A binder at this site on the DUF86 domain-containing protein, a bacterial target, had to match a surface of mixed chemistry. Acidic Asp28, Glu29 and Asp33 lay beside basic Lys35, nonpolar Met31 and Leu32, and a polar stretch running from Tyr21 into a loop, so charges and hydrogen-bonding groups needed partners close to side chains that favor burial.

Target sequence: MRDYKLYLSDILESAKKILDYTKNITYDEFMLDSKTIDAVVRNLEIIGEAANKIPEKITALYPEIPWRSMIGMRNLLVHEYFGVSIKIIWETIKRDIPDLIKKIENINL

Starting nanobody (VHH): QVQLQESGGGLVQAGGSLRLSCAASGNEEKIRILGWYRQAPGKEREFVAAINRDQNTVYADSVKGRFTISRDNAKNTVYLQMNSLKPEDTAVYYCASRARKYWGQGTQVTVSS

Predicted structure:
């Protein structure tokens, strides 16, 4: 079995954790919730790290998956702490994470 | 499990003040963020203010500068000081836990002209 499926599973697991941690909270609550923010940030980093380890010949088979966006978010969180707003993280949770889950679940394991 | 009990509602003239209290008990994770919501007749419940254990706060634009939320962590009690009250502040005020999973029974605030 190719190792890239393990990285896809890591992405899916971390994305689902983000949704679980933020289930039913509002943006106003999220801004007050440093524990949840930290957990979300860590899982976004895991997602980008796993995406970065998938070979280009594999990522080319799934152009609908936002590989560069996942890696780019991880790089911003690691290198430009002051450049990432809580609002951008929130928008990623509400818009991009559910879409990512659907796209990865469409891959045959 | 969370129990929330509001108190301090009543009738007040426009321009007046009122202080609401919410006594919270139960699961520590669920009460680390507490908020106030309100529902006017015929309208949907709307956010008013929220506070965490570190005393950081968020307010709806409609109440900024007039309402102050505060918290006594030792008593697990949250307060809403409402100043410069307007008739449009008339509503049932509810206390809610994180993610609005638990609600109190509500306390009526009526602001007369």
């Amino acid at each position: 079995m190719r190792d890239y499926k393990l990285y896809l599973s890591d992405i899916l697991e971390s994305a689902k954790k983000i949704l679980d941690y933020t289930k039913n909270i509002t943006y106003d609550e999220f801004m007050l919730d440093s524990k949840t923010i930290d957990a979300v940030v860590r899982n976004l980093e895991i997602i980008g790290e796993a995406a970065n380890k998938i070979p280009e010949k594999i990522t080319a088979l799934y152009p609908e998956i936002p590989w560069r966006s996942m890696i780019g978010m991880r790089n911003l969180l690691v290198h430009e702490y002051f450049g990432v707003s809580i609002k951008i993280i929130w928008e990623t949770i509400k818009r991009d994470i559910p879409d990512l889950i659907k796209k990865i679940e469409n891959i045959n394991l | 499990q969370v129990q929330l009990q509001e108190s301090g509602g009543g009738l007040v003239q426009a321009g007046g003040s009122l202080r609401l209290s919410c006594a919270a008990s139960g699961n520590e994770e669920k009460i680390r963020i507490l908020g106030w919501y309100r529902q006017a007749p015929g309208k949907e419940r709307e956010f008013v203010a929220a506070i965490n254990r570190d005393q950081n706060t968020v307010y709806a634009d409609s109440v900024k500068g007039r309402f102050t939320i505060s918290r006594d962590n030792a008593k697990n009690t949250v307060y809403l000081q409402m100043n410069s009250l307007k008739p449009e502040d008339t509503a049932v005020y509810y206390c809610a836990s994180r993610a609005r999973k638990y609600w109190g029974q509500g306390t009526q605030v009526t602001v007369s002209s």

All structures and binding effects described here were computed, and none was measured. Residues are numbered sequentially along each chain, not by an antibody convention. Each design was made from, and compared with, the current lead, initially the starting nanobody. All mutations were in the binder.

## Design 1: position 51

Leucine was put in place of Ile51, a CDR2 residue that only grazed target Leu32. The variant was predicted to bind more weakly than the current lead. No reliable bound structure emerged. So marginal a contact did not explain the loss, though isoleucine's branching may have supported the local fold.

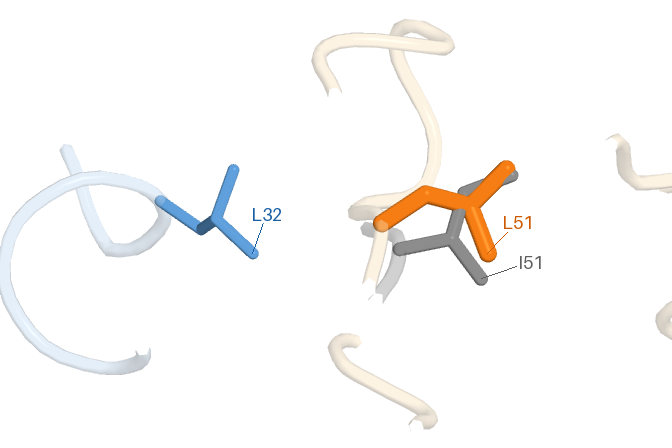
Leucine in place of Ile51 near target Leu32, with the old side chain gray, the new one orange and target residues blue. Here and below, any dashes link polar atoms that lie close in one sampled model; only those that persist from model to model count as bonds in the text.

## Design 2: position 100

Asparagine was put in place of Arg100 in CDR3, which hydrogen-bonded to the backbone of target Asn24. The calculations made this a large loss for binding, and left the pose uncertain. Asparagine can donate hydrogen bonds, but probably lacked the reach and positive charge suited to this acidic site.

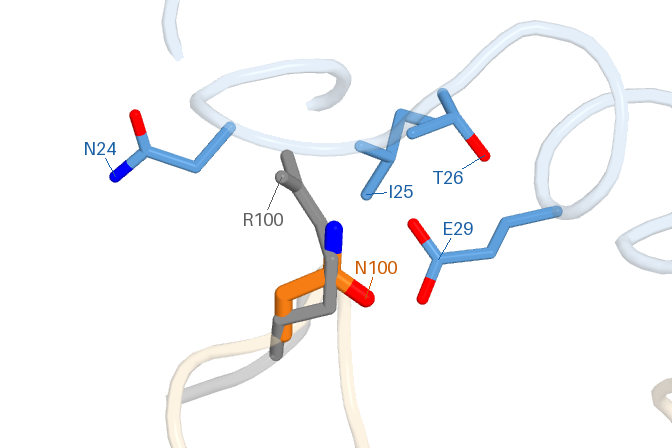
Asparagine in place of Arg100, overlaid on the earlier pose, with target Asn24, Ile25, Thr26 and Glu29.

## Design 3: positions 98 and 100

This design had asparagine in place of Arg98 and lysine in place of Arg100. Arg98 had formed a salt bridge with target Asp33 and hydrogen bonds to Thr36 and the Tyr21 backbone, while Arg100 bonded to the Asn24 backbone. Predicted binding worsened sharply, with no dependable pose. Neither replacement offered arginine's flat, multi-donor guanidinium group, a plausible cause.

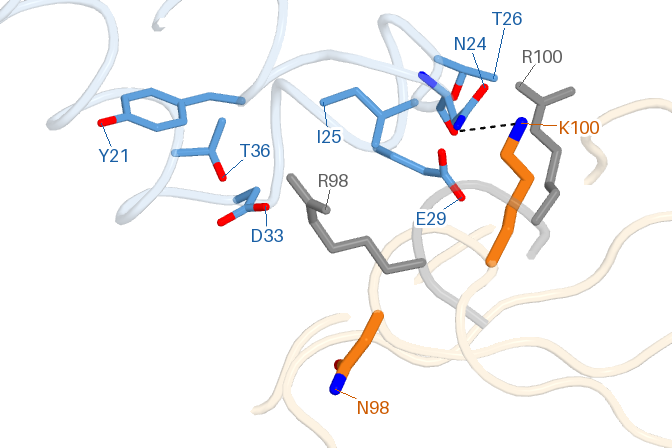
Asparagine and lysine in place of Arg98 and Arg100, with target Tyr21, Asn24, Asp33 and Thr36.

## Design 4: positions 33, 58 and 99

Valine went in place of Ile33, alanine in place of Val58 and glycine in place of Ala99. Ile33 had packed against target Leu32 and Asp33, and Val58 against Asp28, Met31 and Leu32. Ala99 had rested on target Asn24 and made a backbone hydrogen bond to Glu29. Much weaker binding was predicted, and the binder could not be placed reliably. Thinner packing around Leu32 may have been responsible, but no mutation was isolated.

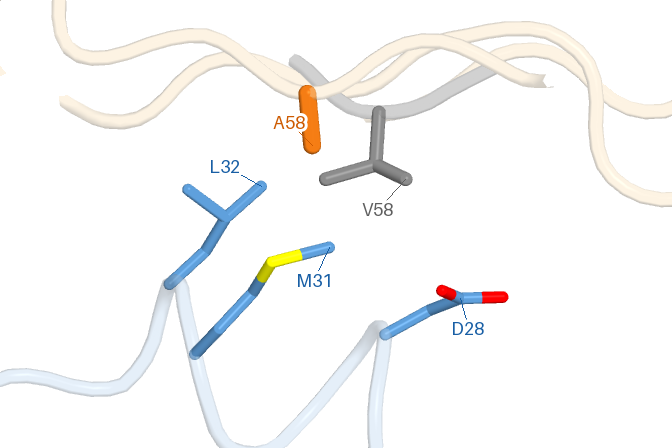
Alanine in place of Val58, with target Asp28, Met31 and Leu32.

## Design 5: positions 98 to 100

Valine, leucine and histidine went in place of Arg98, Ala99 and Arg100, respectively. These CDR3 residues had engaged target Tyr21, Asn24, Glu29, Asp33 and Thr36. The combination was a predicted loss for binding, with an unresolved pose. Removing both arginines presumably left the target's carboxylates and backbone carbonyls short of partners.

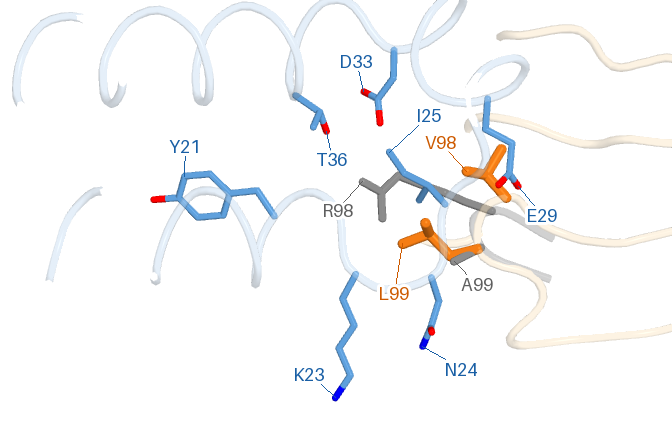
Valine and leucine in place of Arg98 and Ala99, overlaid on the earlier pose, with target Tyr21, Asn24, Glu29 and Asp33.

## Design 6: positions 50, 57 and 99

This design had isoleucine in place of Ala50, tyrosine in place of Thr57 and glycine in place of Ala99. The first two, in CDR2, had only brushed target Leu32, while Ala99 contacted Asn24 and Glu29. Predicted binding improved, and this became the current lead.

Ile50 packed against target Asp28, Glu29 and Leu32, Tyr57 remained marginal, and Gly99 kept the backbone hydrogen bond but lost the Asn24 packing. Binder Arg32 gained a hydrogen bond to target Thr36, and Ile33 reached target Glu29. Binder Phe47 parted from Asp28, and Val58 from Met31. Space filling by Ile50 was a plausible benefit, although the three mutations shared the credit.

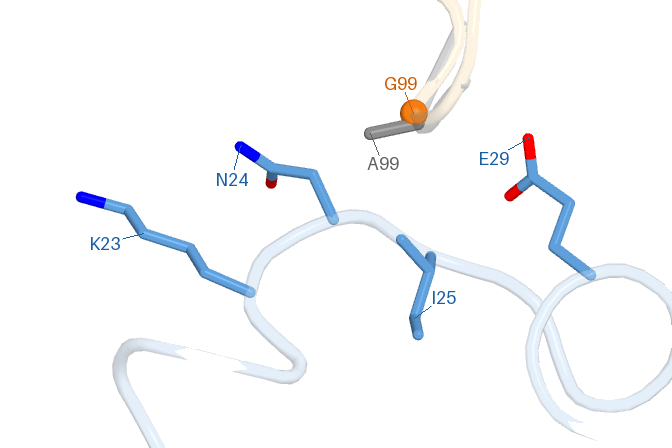
Glycine in place of Ala99, with target Lys23, Asn24, Ile25 and Glu29.

## Design 7: positions 29, 34 and 57

Aspartate went in place of binder Glu29, methionine in place of Leu34 and threonine in place of Tyr57. Glu29, in CDR1, had formed a salt bridge with target Lys35, Leu34 had no persistent target contact, and Tyr57 skimmed Leu32. The variant was expected to bind far more weakly, and had no trustworthy pose. Aspartate preserved the charge and the other positions made little contact, so the cause was unclear.

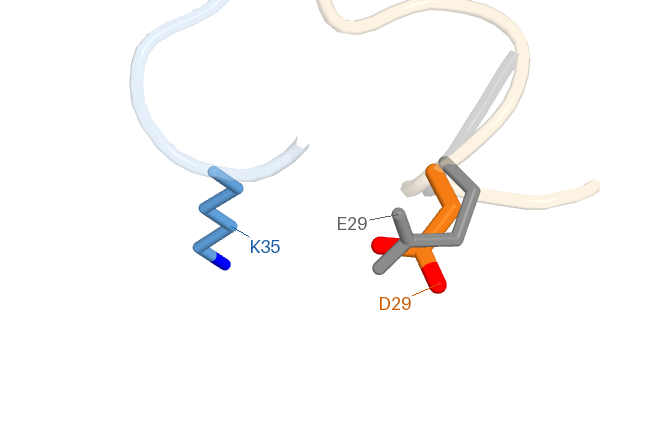
Aspartate in place of binder Glu29, with target Lys35.

## Design 8: positions 32, 33 and 56

Lysine went in place of Arg32, tyrosine in place of Ile33 and methionine in place of Asn56. Arg32 had bonded to target Asp33 and Thr36 while lying near the like-charged Lys35. Ile33 had packed on target Glu29, Leu32 and Asp33, and Asn56 grazed Leu32. The model indicated a large loss for binding and gave no settled complex. Lysine may have bridged its partners less well, or tyrosine may have crowded the interface.

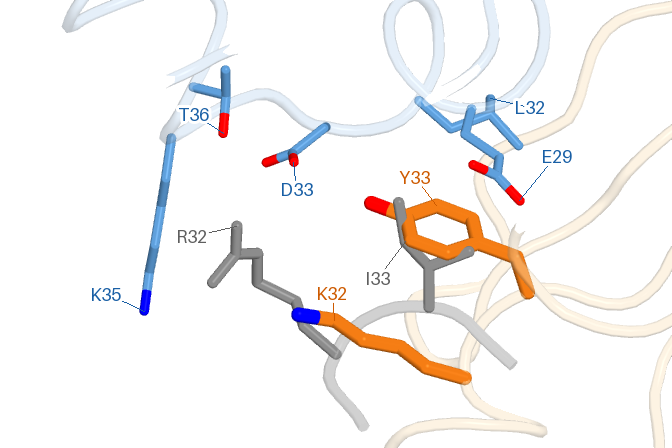
Lysine and tyrosine in place of Arg32 and Ile33, with target Glu29, Leu32, Asp33, Lys35 and Thr36.

## Design 9: position 97

Asparagine was put in place of Ser97, a CDR3 residue in faint contact with target Glu29. Computed binding improved, and the mutation was carried forward in the current lead.

Asn97 itself stayed peripheral, but binder Arg100 gained a salt bridge with target Glu29. Binder Arg32 was no longer close to Lys35, and Ile33 lost its packing on target Glu29. The benefit was probably indirect, through a small adjustment of CDR3.

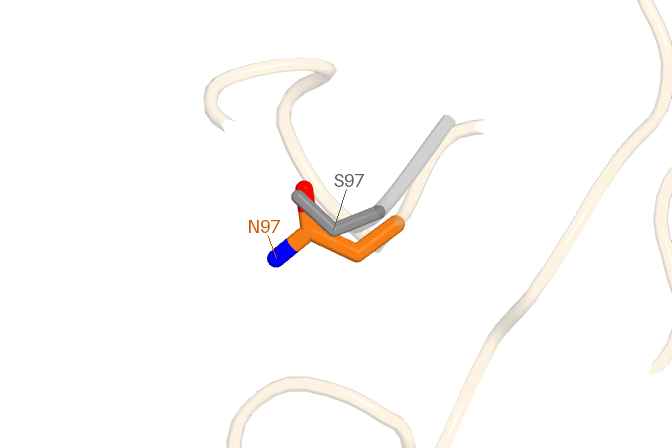
Asparagine in place of Ser97, with no target residue near enough to be drawn.

## Design 10: position 50

Tyrosine was put in place of Ile50, which packed against target Asp28, Glu29 and Leu32. The variant was predicted to bind much more weakly, and its placement was uncertain. A space that accommodated isoleucine was probably too tight for a rigid aromatic ring.

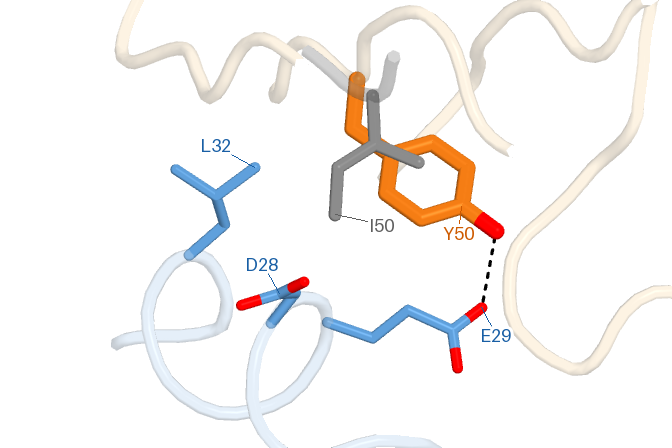
Tyrosine in place of Ile50, with target Asp28, Glu29 and Leu32.

## Design 11: position 56

Tyrosine was put in place of Asn56, at the fringe of target Leu32. This was a large predicted loss for binding. Tyr56 made no more contact than asparagine had, while binder Arg32 lost its hydrogen bond to target Thr36 and Arg98 gained packing on Asp33. A disturbed polar network may have contributed, but these shifts hardly explained so large an effect.

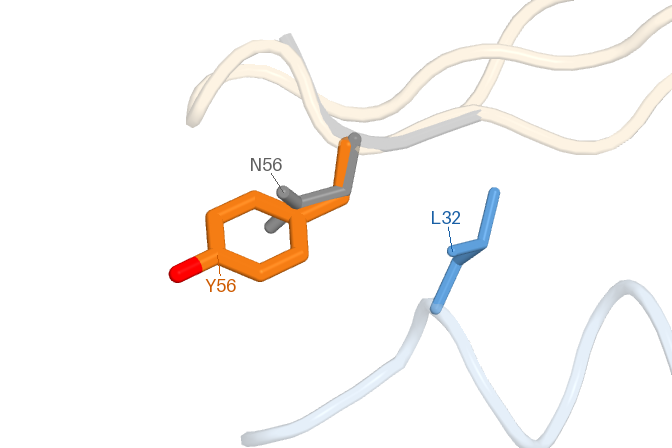
Tyrosine in place of Asn56, with target Leu32.

## Design 12: positions 50 and 56

This design had tryptophan in place of Ile50, which lay against target Asp28, Glu29 and Leu32, and leucine in place of Asn56, which skimmed Leu32. Modelled binding worsened greatly, and no credible pose was found. Crowding by tryptophan would fit the tyrosine result at position 50, although Leu56 could also have contributed.

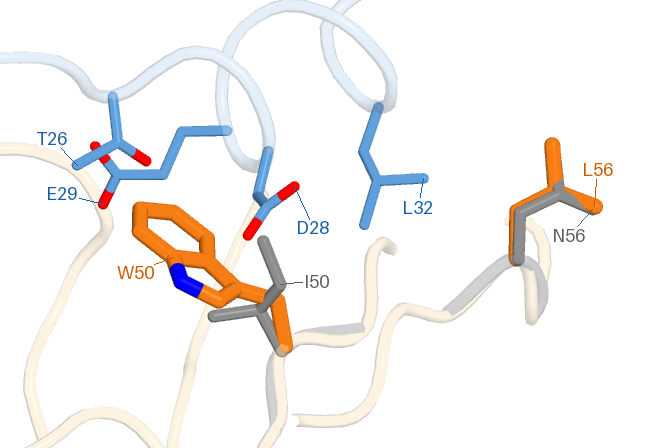
Tryptophan and leucine in place of Ile50 and Asn56, overlaid on the earlier pose, with target Thr26, Asp28, Glu29 and Leu32.

## Design 13: position 33

Histidine was put in place of Ile33, the CDR1 residue packed against target Leu32 and Asp33. The variant was expected to bind far more weakly than the current lead, and its binding mode was undefined. A flat, polar ring was probably a poor substitute for a branched hydrocarbon against leucine.

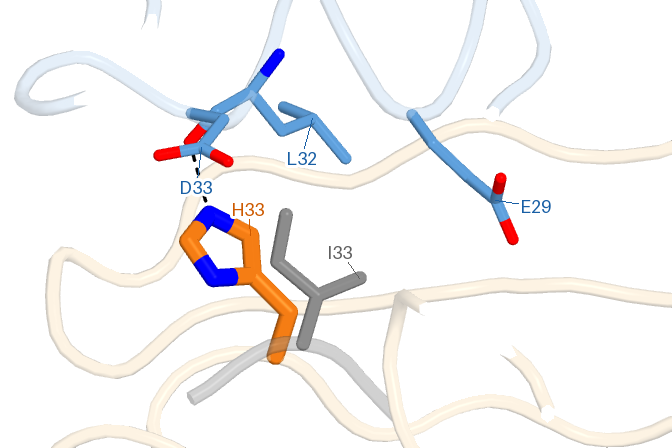
Histidine in place of Ile33, with target Glu29, Leu32 and Asp33.

## Design 14: positions 32 and 52

Isoleucine went in place of Arg32, which bonded to target Asp33 and Thr36. Aspartate went in place of Asn52, which packed on target Leu32 and hydrogen-bonded to its backbone. The pair was a large computed loss for binding, without a reliable pose. Isoleucine could not form the salt bridge, and aspartate swapped a hydrogen-bond donor for a negative charge near an acidic surface. Either might have sufficed.

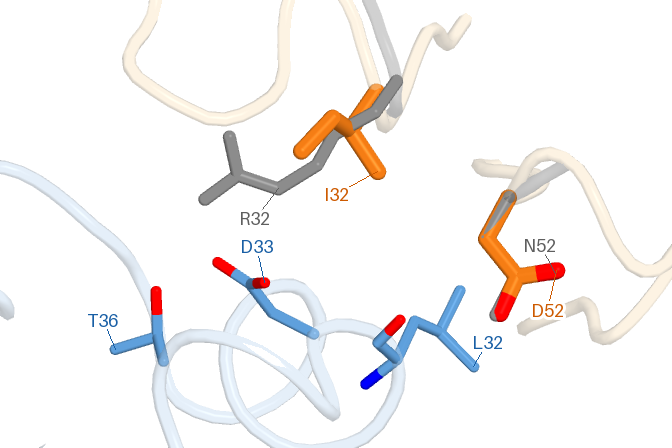
Isoleucine and aspartate in place of Arg32 and Asn52, overlaid on the earlier pose, with target Leu32, Asp33 and Thr36.

## Design 15: positions 57 and 58

Tryptophan went in place of Tyr57, which brushed target Leu32, and proline in place of Val58, which packed on Asp28 and Leu32. Predicted binding fell steeply, and the complex was poorly defined. Proline lacks a backbone NH and may have distorted this end of CDR2, though tryptophan's effect could not be separated.

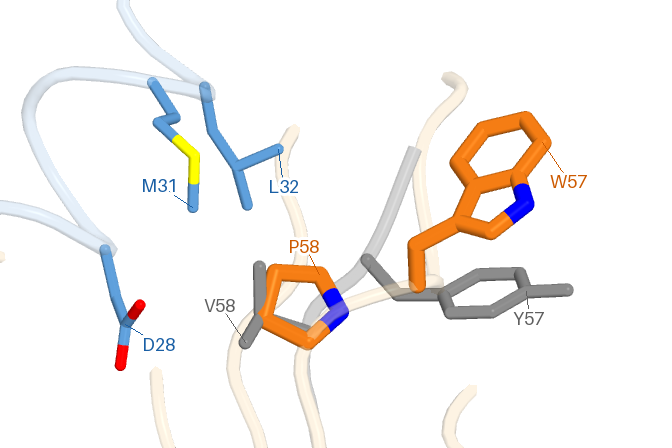
Tryptophan and proline in place of Tyr57 and Val58, overlaid on the earlier pose, with target Asp28, Met31 and Leu32.

## Design 16: position 97

Phenylalanine was put in place of Asn97, which lay just within reach of target Glu29. Far weaker binding was predicted, with no dependable pose. Direct contacts offered little explanation, but a bulky nonpolar ring may have upset a CDR3 shape that small polar residues allowed.

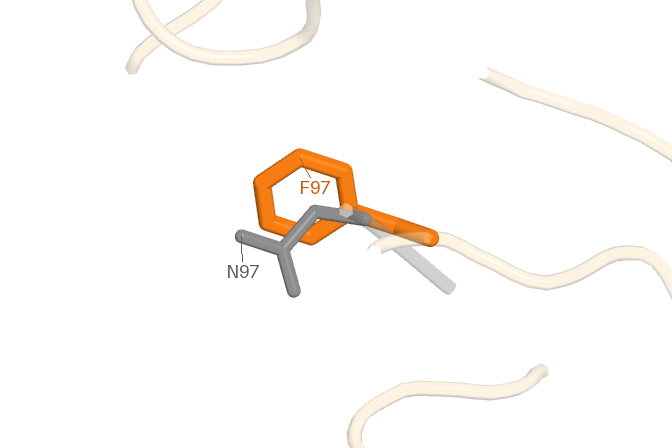
Phenylalanine in place of Asn97, with no target residue near enough to be drawn.

## Design 17: positions 33, 50 and 57

This design had histidine in place of Ile33, phenylalanine in place of Ile50 and glutamate in place of Tyr57. Both isoleucines had packed on target Leu32 and its acidic neighbors, whereas Tyr57 only grazed it. The calculations showed a large loss for binding and left the pose unresolved. His33 alone had been similarly unfavorable, so little could be inferred about the other two.

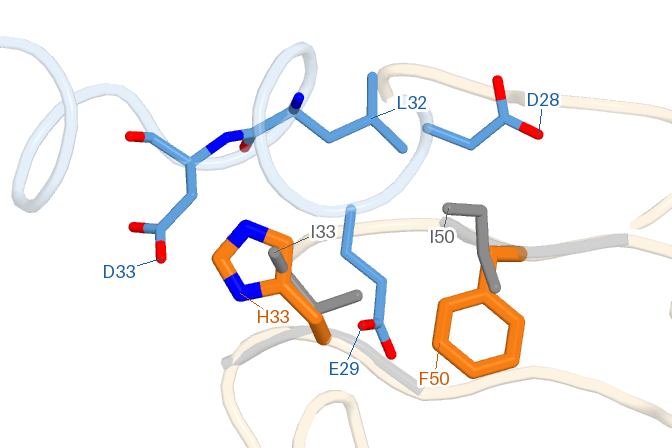
Histidine and phenylalanine in place of Ile33 and Ile50, overlaid on the earlier pose, with target Asp28, Glu29, Leu32 and Asp33.

## Design 18: positions 29 and 30

Aspartate was put in place of both Glu29 and Lys30 in CDR1. Binder Glu29 had packed against target Lys35 and formed a salt bridge with it, while Lys30 had no lasting contact. Predicted binding improved, and the design became the current lead.

Asp29 kept the salt bridge without the packing, and Asp30 made no steady contact. Binder Ile33 again packed on target Glu29, and Arg32 returned close to Lys35. A more negative CDR1 may have suited that lysine, but neither mutation was tested alone. Asp29 was evidently tolerated here, suggesting that its companion mutations mattered in design 7.

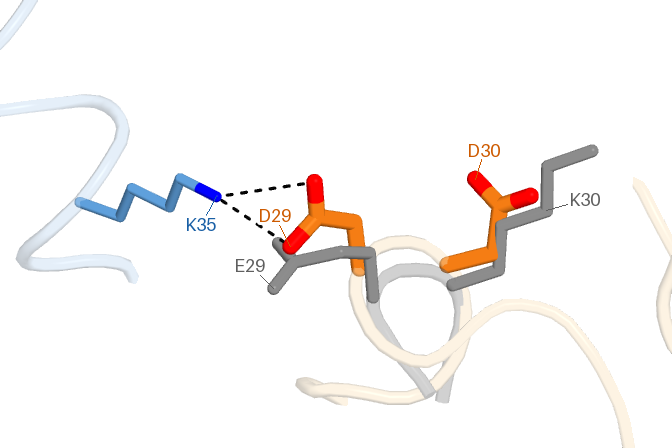
Aspartate in place of binder Glu29 and Lys30, with target Lys35.

## The resulting nanobody and the target's preferences

Design 18 was the best overall. It carried Asp29, Asp30, Ile50, Tyr57, Asn97 and Gly99, had a confidently modelled interface, and was predicted to bind far better than the starting nanobody.

Final sequence: QVQLQESGGGLVQAGGSLRLSCAASGNEDDIRILGWYRQAPGKEREFVAIINRDQNYVYADSVKGRFTISRDNAKNTVYLQMNSLKPEDTAVYYCANRGRKYWGQGTQVTVSS

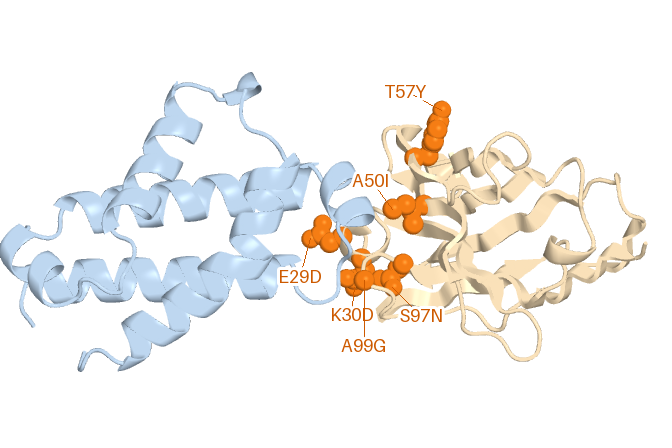
The whole final complex, with the target pale blue, the binder pale orange and side chains that differ from the start as orange spheres.

The predictions favored aliphatic packing around target Leu32, supplied by binder Ile33, Ile50 and Val58, with Asn52 hydrogen-bonding to its backbone. Around this patch they favored complementary charges: binder Arg32 and Arg98 for target Asp33 and Thr36, Arg100 for target Glu29, and an acidic residue at binder position 29 for Lys35. Arg98 and Arg100 also bonded to the target backbone at Tyr21 and Asn24, respectively, and a small polar residue at binder position 97, preferably asparagine, appeared to support this loop.

They disfavored replacing those arginines, introducing rings at binder positions 33, 50 or 97, and putting larger or more hydrophobic residues at 56. Several of these lessons rested on combined mutations, and the best isolated evidence supported keeping Ile33, Ile50, Ile51, Asn56, Asn97 and Arg100.